Student: The target is a PD(D/E)XK endonuclease domain-containing protein.

Target sequence: MLKDEKRKTGDCGEFLVLYDLTKKGFELFAPMNNGSLIDIVAIKNDTSFKIQVKASNKILNDKLVFDIRRSNNVYSENSFDVLALVDTVNNKVAYLKWEEMYSRSTIKMRTSDYNRNFHSPHTTVHYFDDHLEFPFRVNEPDILVAH

Starting binder: HLEYDEEYLRSAGSREEAFRKVVGNIDRNLEFVVNAMGIEDESEREEFRETFLLLIKRMRKPFLFRFAKLFVKAAEEFQELKEERER

Modelled complex:
């Protein structure tokens, strides 16, 4: 049954992204100014990524629903690099390249692998768990060779 | 319930004292959050505690007040979500 989305989930969502990126080895930075379109800047091996966070607990038909664009359409293709989608029901974070998603107003992600291979060969289904890894390759120095 | 809020942290006379208040209450706050998130596996609970401490250890002074405020709000949201799941 769909839960009412009037409940505030943004703070636990932001916390979960900070937690998950720390676990992934990123150094994290936050904007000083209120109203920034960027929630987090994550740096690893001198490569930086601008990240926007969206959290949801709105489940409809076994899909988690994220409302991305507002009516004023503030975001552009280059507003940030990564969209972090937080499943606040299962406490998981998915990471999408913003360049692949900037035209969408809503993103729906299936949160279960049940029926993944069942009988819908012509229907594209997006699975949350397919996106748990950071979507950009981060080069690592070859410290062991320099030894 | 958690007593961390802006008033509690402002009672600290310095940012260093506020940081100590957050760190000094870690066990109570971590247990509350881990339970609210529904993490029952002891290995996963320990990993969560270690990662959280690493996040706090890396926290610079300008973020201490903001982080403590975020953490309290996040903990309240985790508990609310847990209560709704258990209805």
């Amino acid at each position: 049954m769909l839960k009412d989305e009037k409940r505030k989930t943004g703070d636990c969502g932001e916390f979960l992204v900070l937690y998950d990126l720390t676990k992934k080895g990123f150094e994290l930075f936050a904007p000083m100014n209120n109203g920034s379109l960027i929630d987090i800047v994550a740096i690893k091996n001198d490569t930086s990524f601008k990240i926007q966070v969206k959290a949801s607990n709105k489940i409809l038909n076994d899909k988690l629903v994220f409302d991305i664009r507002r009516s004023n359409n503030v975001y552009s293709e280059n507003s940030f690099d990564v969209l972090a989608l937080v499943d606040t029901v299962n406490n998981k974070v998915a990471y999408l390249k913003w360049e692949e998603m900037y035209s969408r107003s809503t993103i729906k992600m299936r949160t279960s692998d049940y029926n993944r291979n069942f009988h819908s060969p012509h229907t594209t289904v997006h699975y949350f768990d397919d996106h748990l890894e950071f979507p950009f390759r981060v080069n690592e120095p070859d410290i062991l060779v320099a030894h | 319930h958690l007593e961390y809020d802006e008033e509690y942290l402002r009672s600290a006379g310095s940012r260093e004292e506020a940081f100590r208040k957050v760190v000094g209450n870690i066990d109570r706050n971590l247990e509350f959050v881990v339970n609210a998130m529904g993490i029952e596996d002891e290995s996963e609970r320990e990993e969560f505690r270690e990662t959280f401490l690493l996040l706090i250890k890396r926290m610079r002074k300008p973020f201490l007040f903001r982080f403590a405020k975020l953490f309290v709000k996040a903990a309240e949201e985790f508990q609310e979500l847990k209560e709704e799941r258990e209805r």

All structures and shifts in binding here are computed predictions, with no measurement to confirm them.

What does F63->Q, in the binder's fourth helix, do?

Tutor: It gives a far better predicted binder. The model cannot place the starting design on the target with any confidence, but with Q63 it finds a defined arrangement. The glutamine itself makes no lasting contact with the target, so the benefit seems indirect. Perhaps a polar side chain suits the local fold better than a greasy ring. This variant becomes the reference.

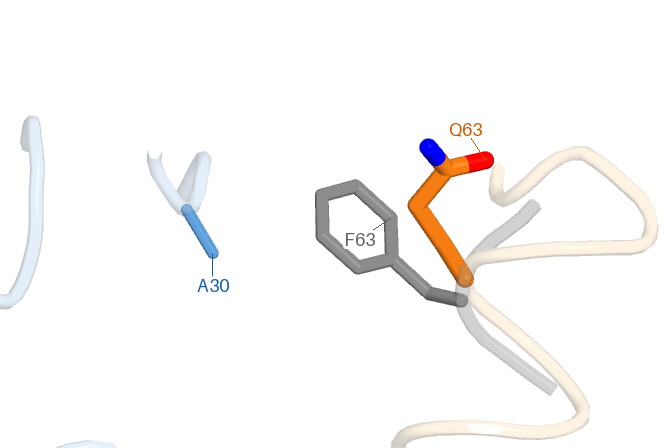
F63->Q near target A30, with the old side chain in gray, the new one in orange and the target's residues in blue. These views use one predicted model apiece and draw its polar contacts as dashes; the discussion ignores those that don't recur across predictions.

Student: What about E77->P, further along that helix?

Tutor: That change is predicted to destabilize the complex severely. E77 lies against target K8, T9, D11 and C12 and hydrogen-bonds to the backbone of the last two, despite D11's like charge. Proline keeps only K8, and binder K73, A74 and F78 each lose a contact. New interactions elsewhere, including a salt bridge from binder E80 to target K8, do not compensate. Proline probably both removes an anchor and distorts the helix.

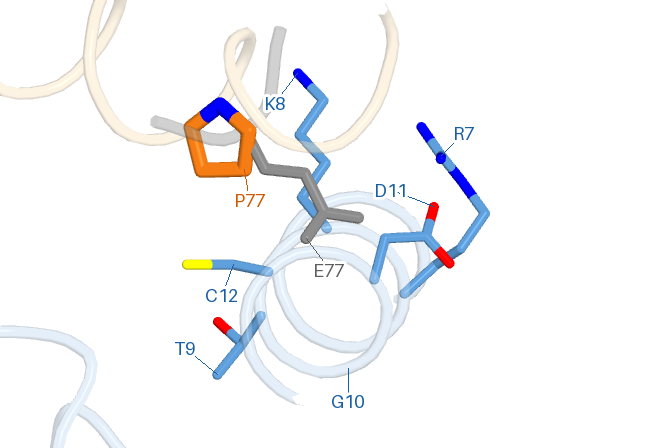
E77->P beside the target stretch from R7 to C12.

Student: And L70->A, also in the fourth helix?

Tutor: This variant is much less likely to bind, by the model. Leucine rests against target D11 and E14, whereas alanine holds on to neither. Binder E47 also loses its salt bridge to target K23, and binder E77 its hydrogen bond to D11. Even acidic residues have carbon atoms to pack against, and a methyl group is probably too short to reach them.

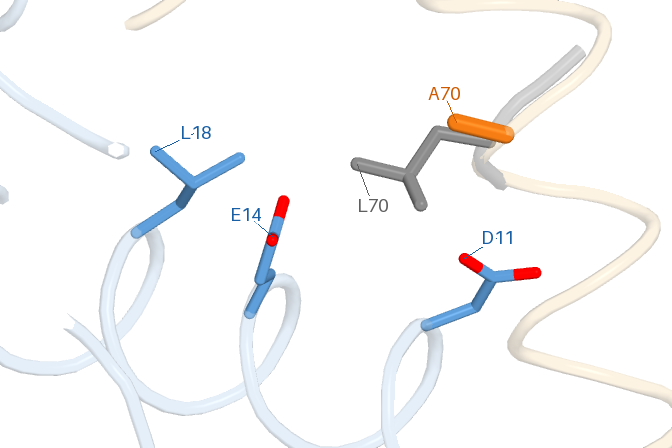
L70->A with target D11, E14 and L18.

Student: How does L81->Y, near the end of that helix, fare?

Tutor: It is a poorer predicted binder than the reference. Leucine touches target T9, while tyrosine meets C12 and T88 instead. Binder T51 picks up target K23, but binder K73 lets go of target D11. The larger, stiffer ring may shift the helix into a less favorable fit, so leucine stays.

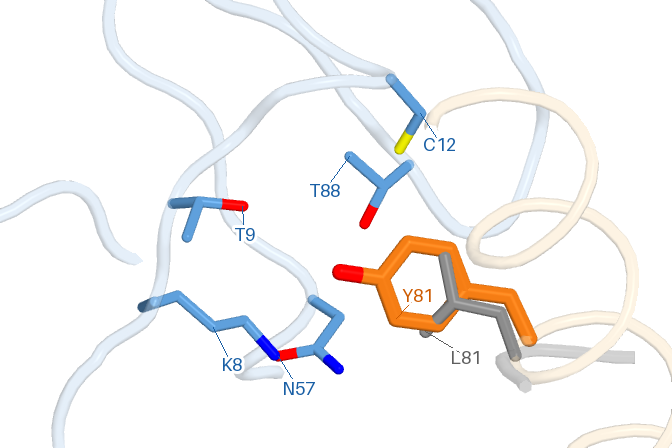
L81->Y among target K8, T9, C12, N57 and T88.

Student: In the binder's third helix, what happens with T51->K?

Tutor: The variant is expected to be a weaker binder. Threonine sits against target Y19 and T22. Lysine keeps Y19 but trades T22 for K23, and the salt bridge between binder E47 and target K23 disappears. A long, positive side chain is plausibly an awkward neighbor for the target's own lysine.

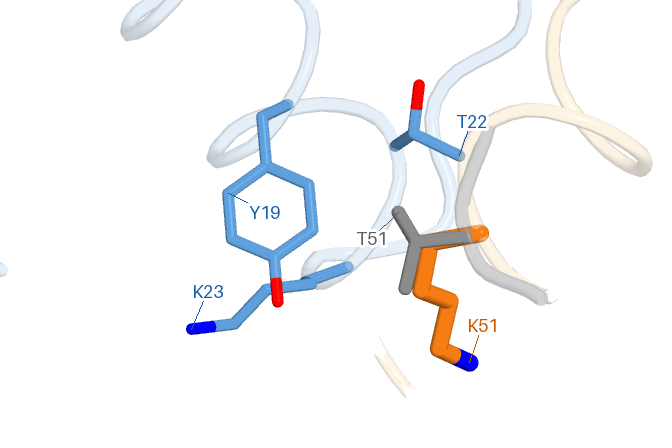
T51->K facing target Y19, T22 and K23.

Student: Back at binder position 70, what does L70->V give?

Tutor: A far poorer predicted binder. Like alanine, valine fails to maintain the contacts with target D11 and E14, and binder E47 again parts from target K23. Being hydrophobic is evidently not enough. The two replacements together suggest that this position needs leucine's reach.

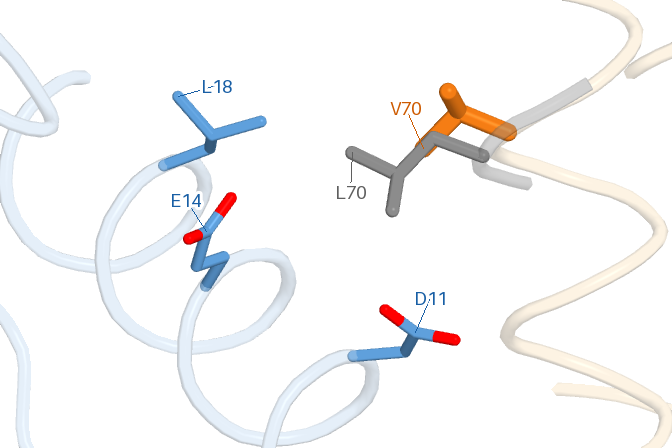
L70->V alongside target D11, E14 and L18.

Student: What about K73->R, about a helical turn away?

Tutor: It is about as likely to bind as the reference, by the model. Both side chains lean on target D11, and both are long and positively charged, so arginine seems to do the same job. The reference keeps lysine.

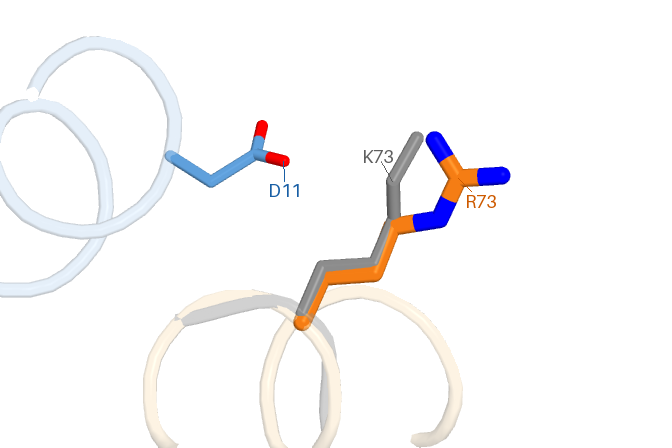
K73->R next to target D11.

Student: And M37->W, in the binder's second helix?

Tutor: This is expected to be a much weaker binder. M37 makes a backbone hydrogen bond to target N91. Tryptophan spreads over target F15, L16, Y19 and N91, but that bond is gone. The bulky ring may wedge in where flexible methionine lets the backbone sit comfortably. Touching more of the target need not mean fitting it better.

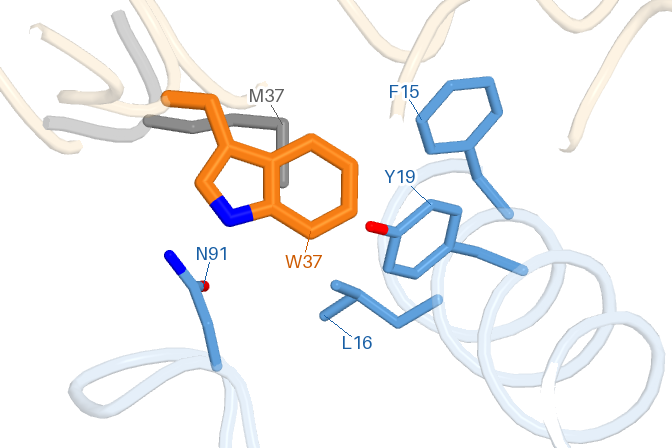
M37->W with target F15, L16, Y19 and N91.

Student: What comes of F71->Y, in the fourth helix?

Tutor: The change is predicted to stabilize the complex. Either ring lies against target F15, and with tyrosine, binder T51 also reaches target K23. The hydroxyl adds a polar tip while preserving the aromatic contact. It shows no hydrogen bond to the target, so a subtle adjustment in how the helices sit is only a guess at the cause. Y71 joins Q63 in the reference.

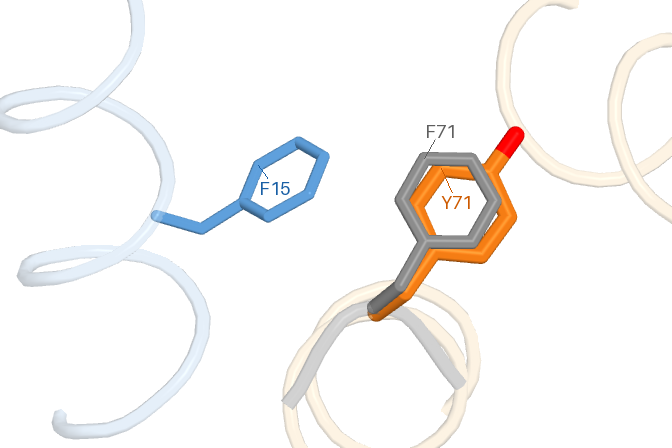
F71->Y beside target F15.

Student: How about E84->D, close to the binder's C-terminus?

Tutor: Predicted binding is essentially unchanged. Glutamate forms a salt bridge with target K8, while the shorter aspartate contacts and pairs with target R7. One charge pair appears to substitute for the other, and the change is not carried forward.

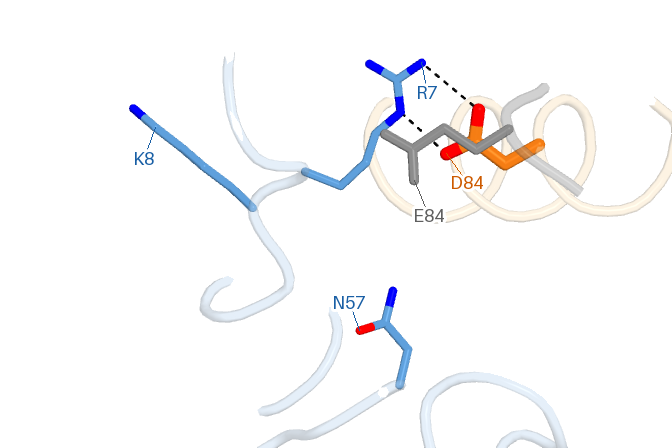
E84->D near target R7, K8 and N57.

Student: What does F52->L do in the third helix?

Tutor: It makes the design more likely to bind, by the model. Phenylalanine contacts target F15 and Y19. Leucine keeps only F15, but binder F67 and L70 now reach that ring too. The smaller side chain may leave room for the fourth helix to close around it. The reference now carries L52 along with Q63 and Y71.

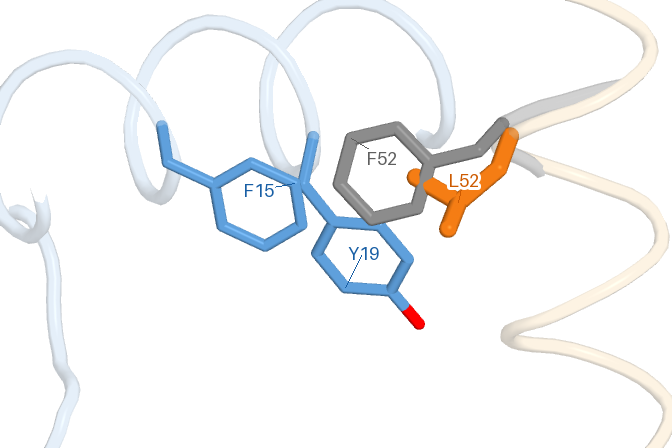
F52->L with target F15 and Y19.

Student: And L54->E, in the same helix?

Tutor: It is neither a better nor a poorer predicted binder. Glutamate lies against target T22 as leucine does, presumably through its carbon stem. Binder R58 gains a salt bridge to target E27 while binder E47 loses its own to target K23, and these may cancel. Leucine remains in the reference.

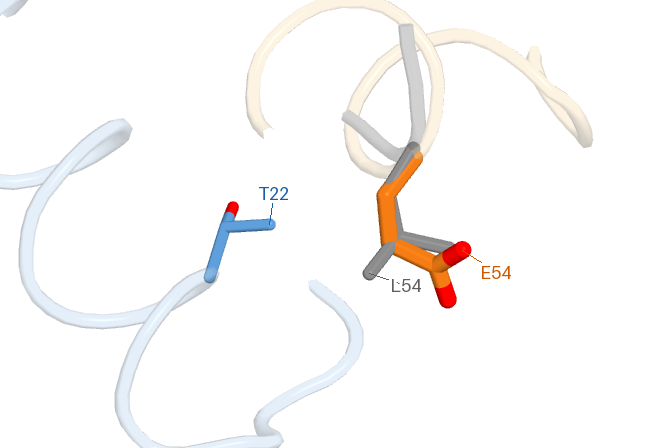
L54->E next to target T22.

Student: What about S43->E, early in that helix?

Tutor: The complex is predicted to be about as stable as before. Neither side chain engages the target consistently, which probably explains why the added charge matters so little. A new contact between binder L81 and target N57 brings no evident advantage, and serine stays.

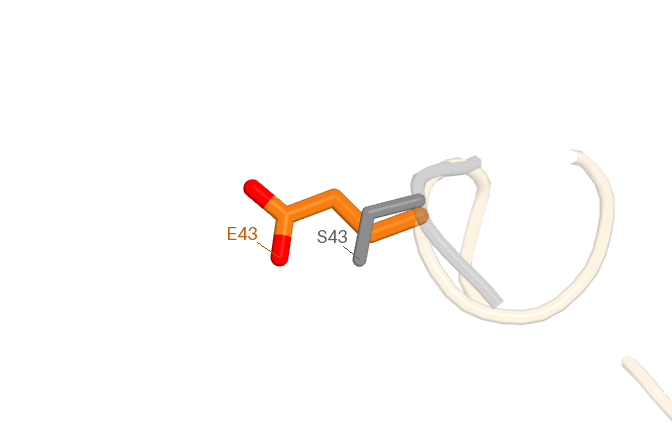
S43->E, with no target residue near enough to be drawn.

Student: How does F67->W, in the fourth helix, turn out?

Tutor: It is expected to bind about as strongly as the reference. Tryptophan meets target F15 just as phenylalanine does. There seems to be room for a larger ring here but nothing to gain from it, so F67 is retained.

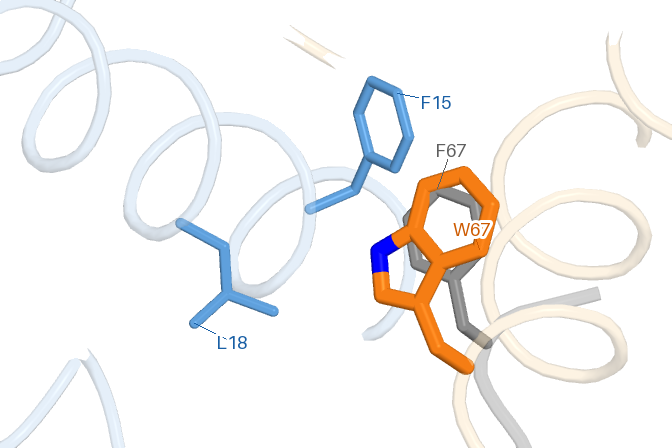
F67->W near target F15 and L18.

Student: And its neighbor, with R66->P?

Tutor: That variant is far less likely to bind, by the model. R66 forms a salt bridge with target E14, and with proline the whole binder can no longer be placed reliably. Proline removes the charge and also lacks the backbone NH that a helix uses for hydrogen bonding. Either could contribute, and this variant cannot separate them.

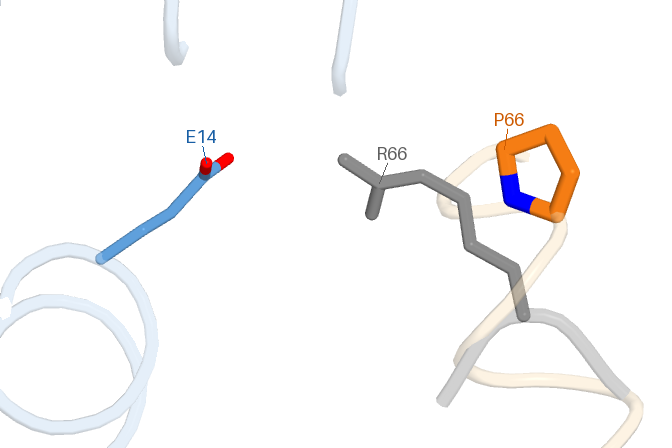
R66->P with target E14.

Student: What does R58->N do, in the loop between the third and fourth helices?

Tutor: It leaves predicted binding much the same. Arginine only grazes target E27, and asparagine has no regular partner on the target, so there is probably little to lose. Binder L81 gains a contact with target N57, but the reference stays as it is.

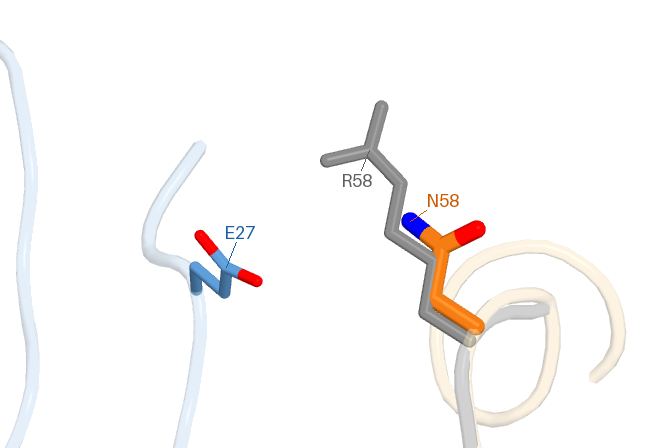
R58->N near target E27.

Student: What about A74->I, in the middle of the fourth helix?

Tutor: It is a comparable predicted binder, although the contacts rearrange. Alanine sits against target C12 and F15, while isoleucine keeps only F15. Binder R58 and K73 gain salt bridges to target E27 and D11, with K73 also nearing the positive target R7. Meanwhile binder L54, L55 and R66 lose their links to target T22, L18 and E14, respectively. Gains and losses may balance, and alanine is kept.

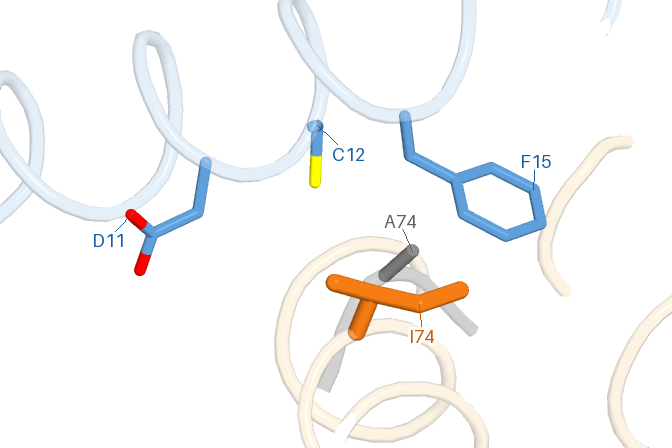
A74->I facing target D11, C12 and F15.

Student: And A74->M at the same position?

Tutor: That change is predicted to destabilize the complex greatly. As with isoleucine, target F15 is kept, C12 is lost, and binder L55 leaves target L18. This time, though, binder L70 and Y71 also come away from F15, and no new salt bridges appear. Since isoleucine is tolerated, bulk alone is not the explanation. Methionine's longer chain may push its neighbors off the ring.

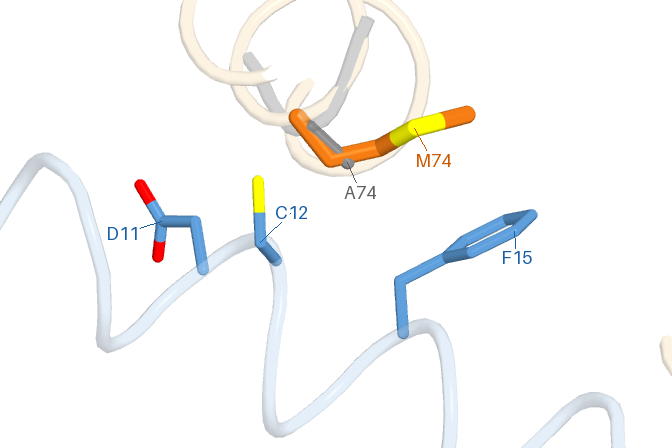
A74->M facing target D11, C12 and F15.

Student: Which design comes out best overall?

Tutor: The one carrying F63->Q, F71->Y and F52->L, which is a far better predicted binder than the start and has a confidently modelled interface.

Final binder: HLEYDEEYLRSAGSREEAFRKVVGNIDRNLEFVVNAMGIEDESEREEFRETLLLLIKRMRKPQLFRFAKLYVKAAEEFQELKEERER

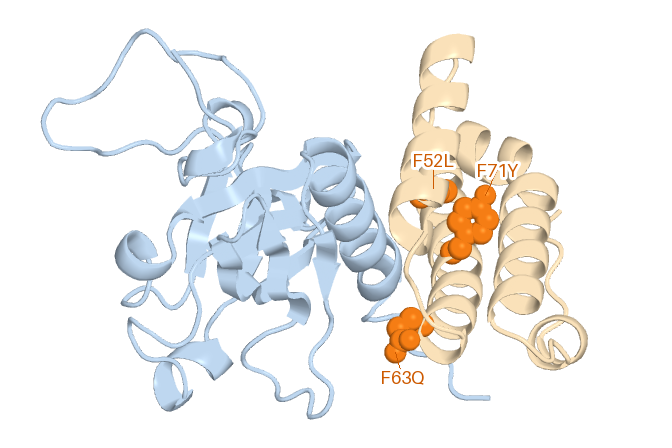
The whole final complex, with the target in pale blue, the binder in pale orange and the side chains that differ from the start as orange spheres.

Student: So what does this target want from a binder?

Tutor: The predictions favor a snug, largely hydrophobic cradle around target F15, formed by binder M37, F48, L52, F67, L70, Y71, A74 and F78. Shape appears to matter more than bulk. Leucine beats phenylalanine at 52 and the shorter alanine and valine at 70, while tyrosine beats phenylalanine at 71. Position 67 accepts phenylalanine or tryptophan, and 74 accepts alanine or isoleucine.

Around that center, they favor binder E77 hydrogen-bonding to the backbone of target D11 and C12, and binder R66 pairing with target E14, though both are compared only with proline. They also prefer threonine at binder 51, against target Y19, T22 and K23, leucine at binder 81, and glutamine over phenylalanine at binder 63, even without a direct contact. The changes at binder 43, 54, 58, 73 and 84 make little difference.

What the predictions disfavor is proline in the fourth helix, a shortened side chain at 70, lysine at 51, and larger replacements that seem to disturb the fit: tryptophan at 37, methionine at 74 and tyrosine at 81.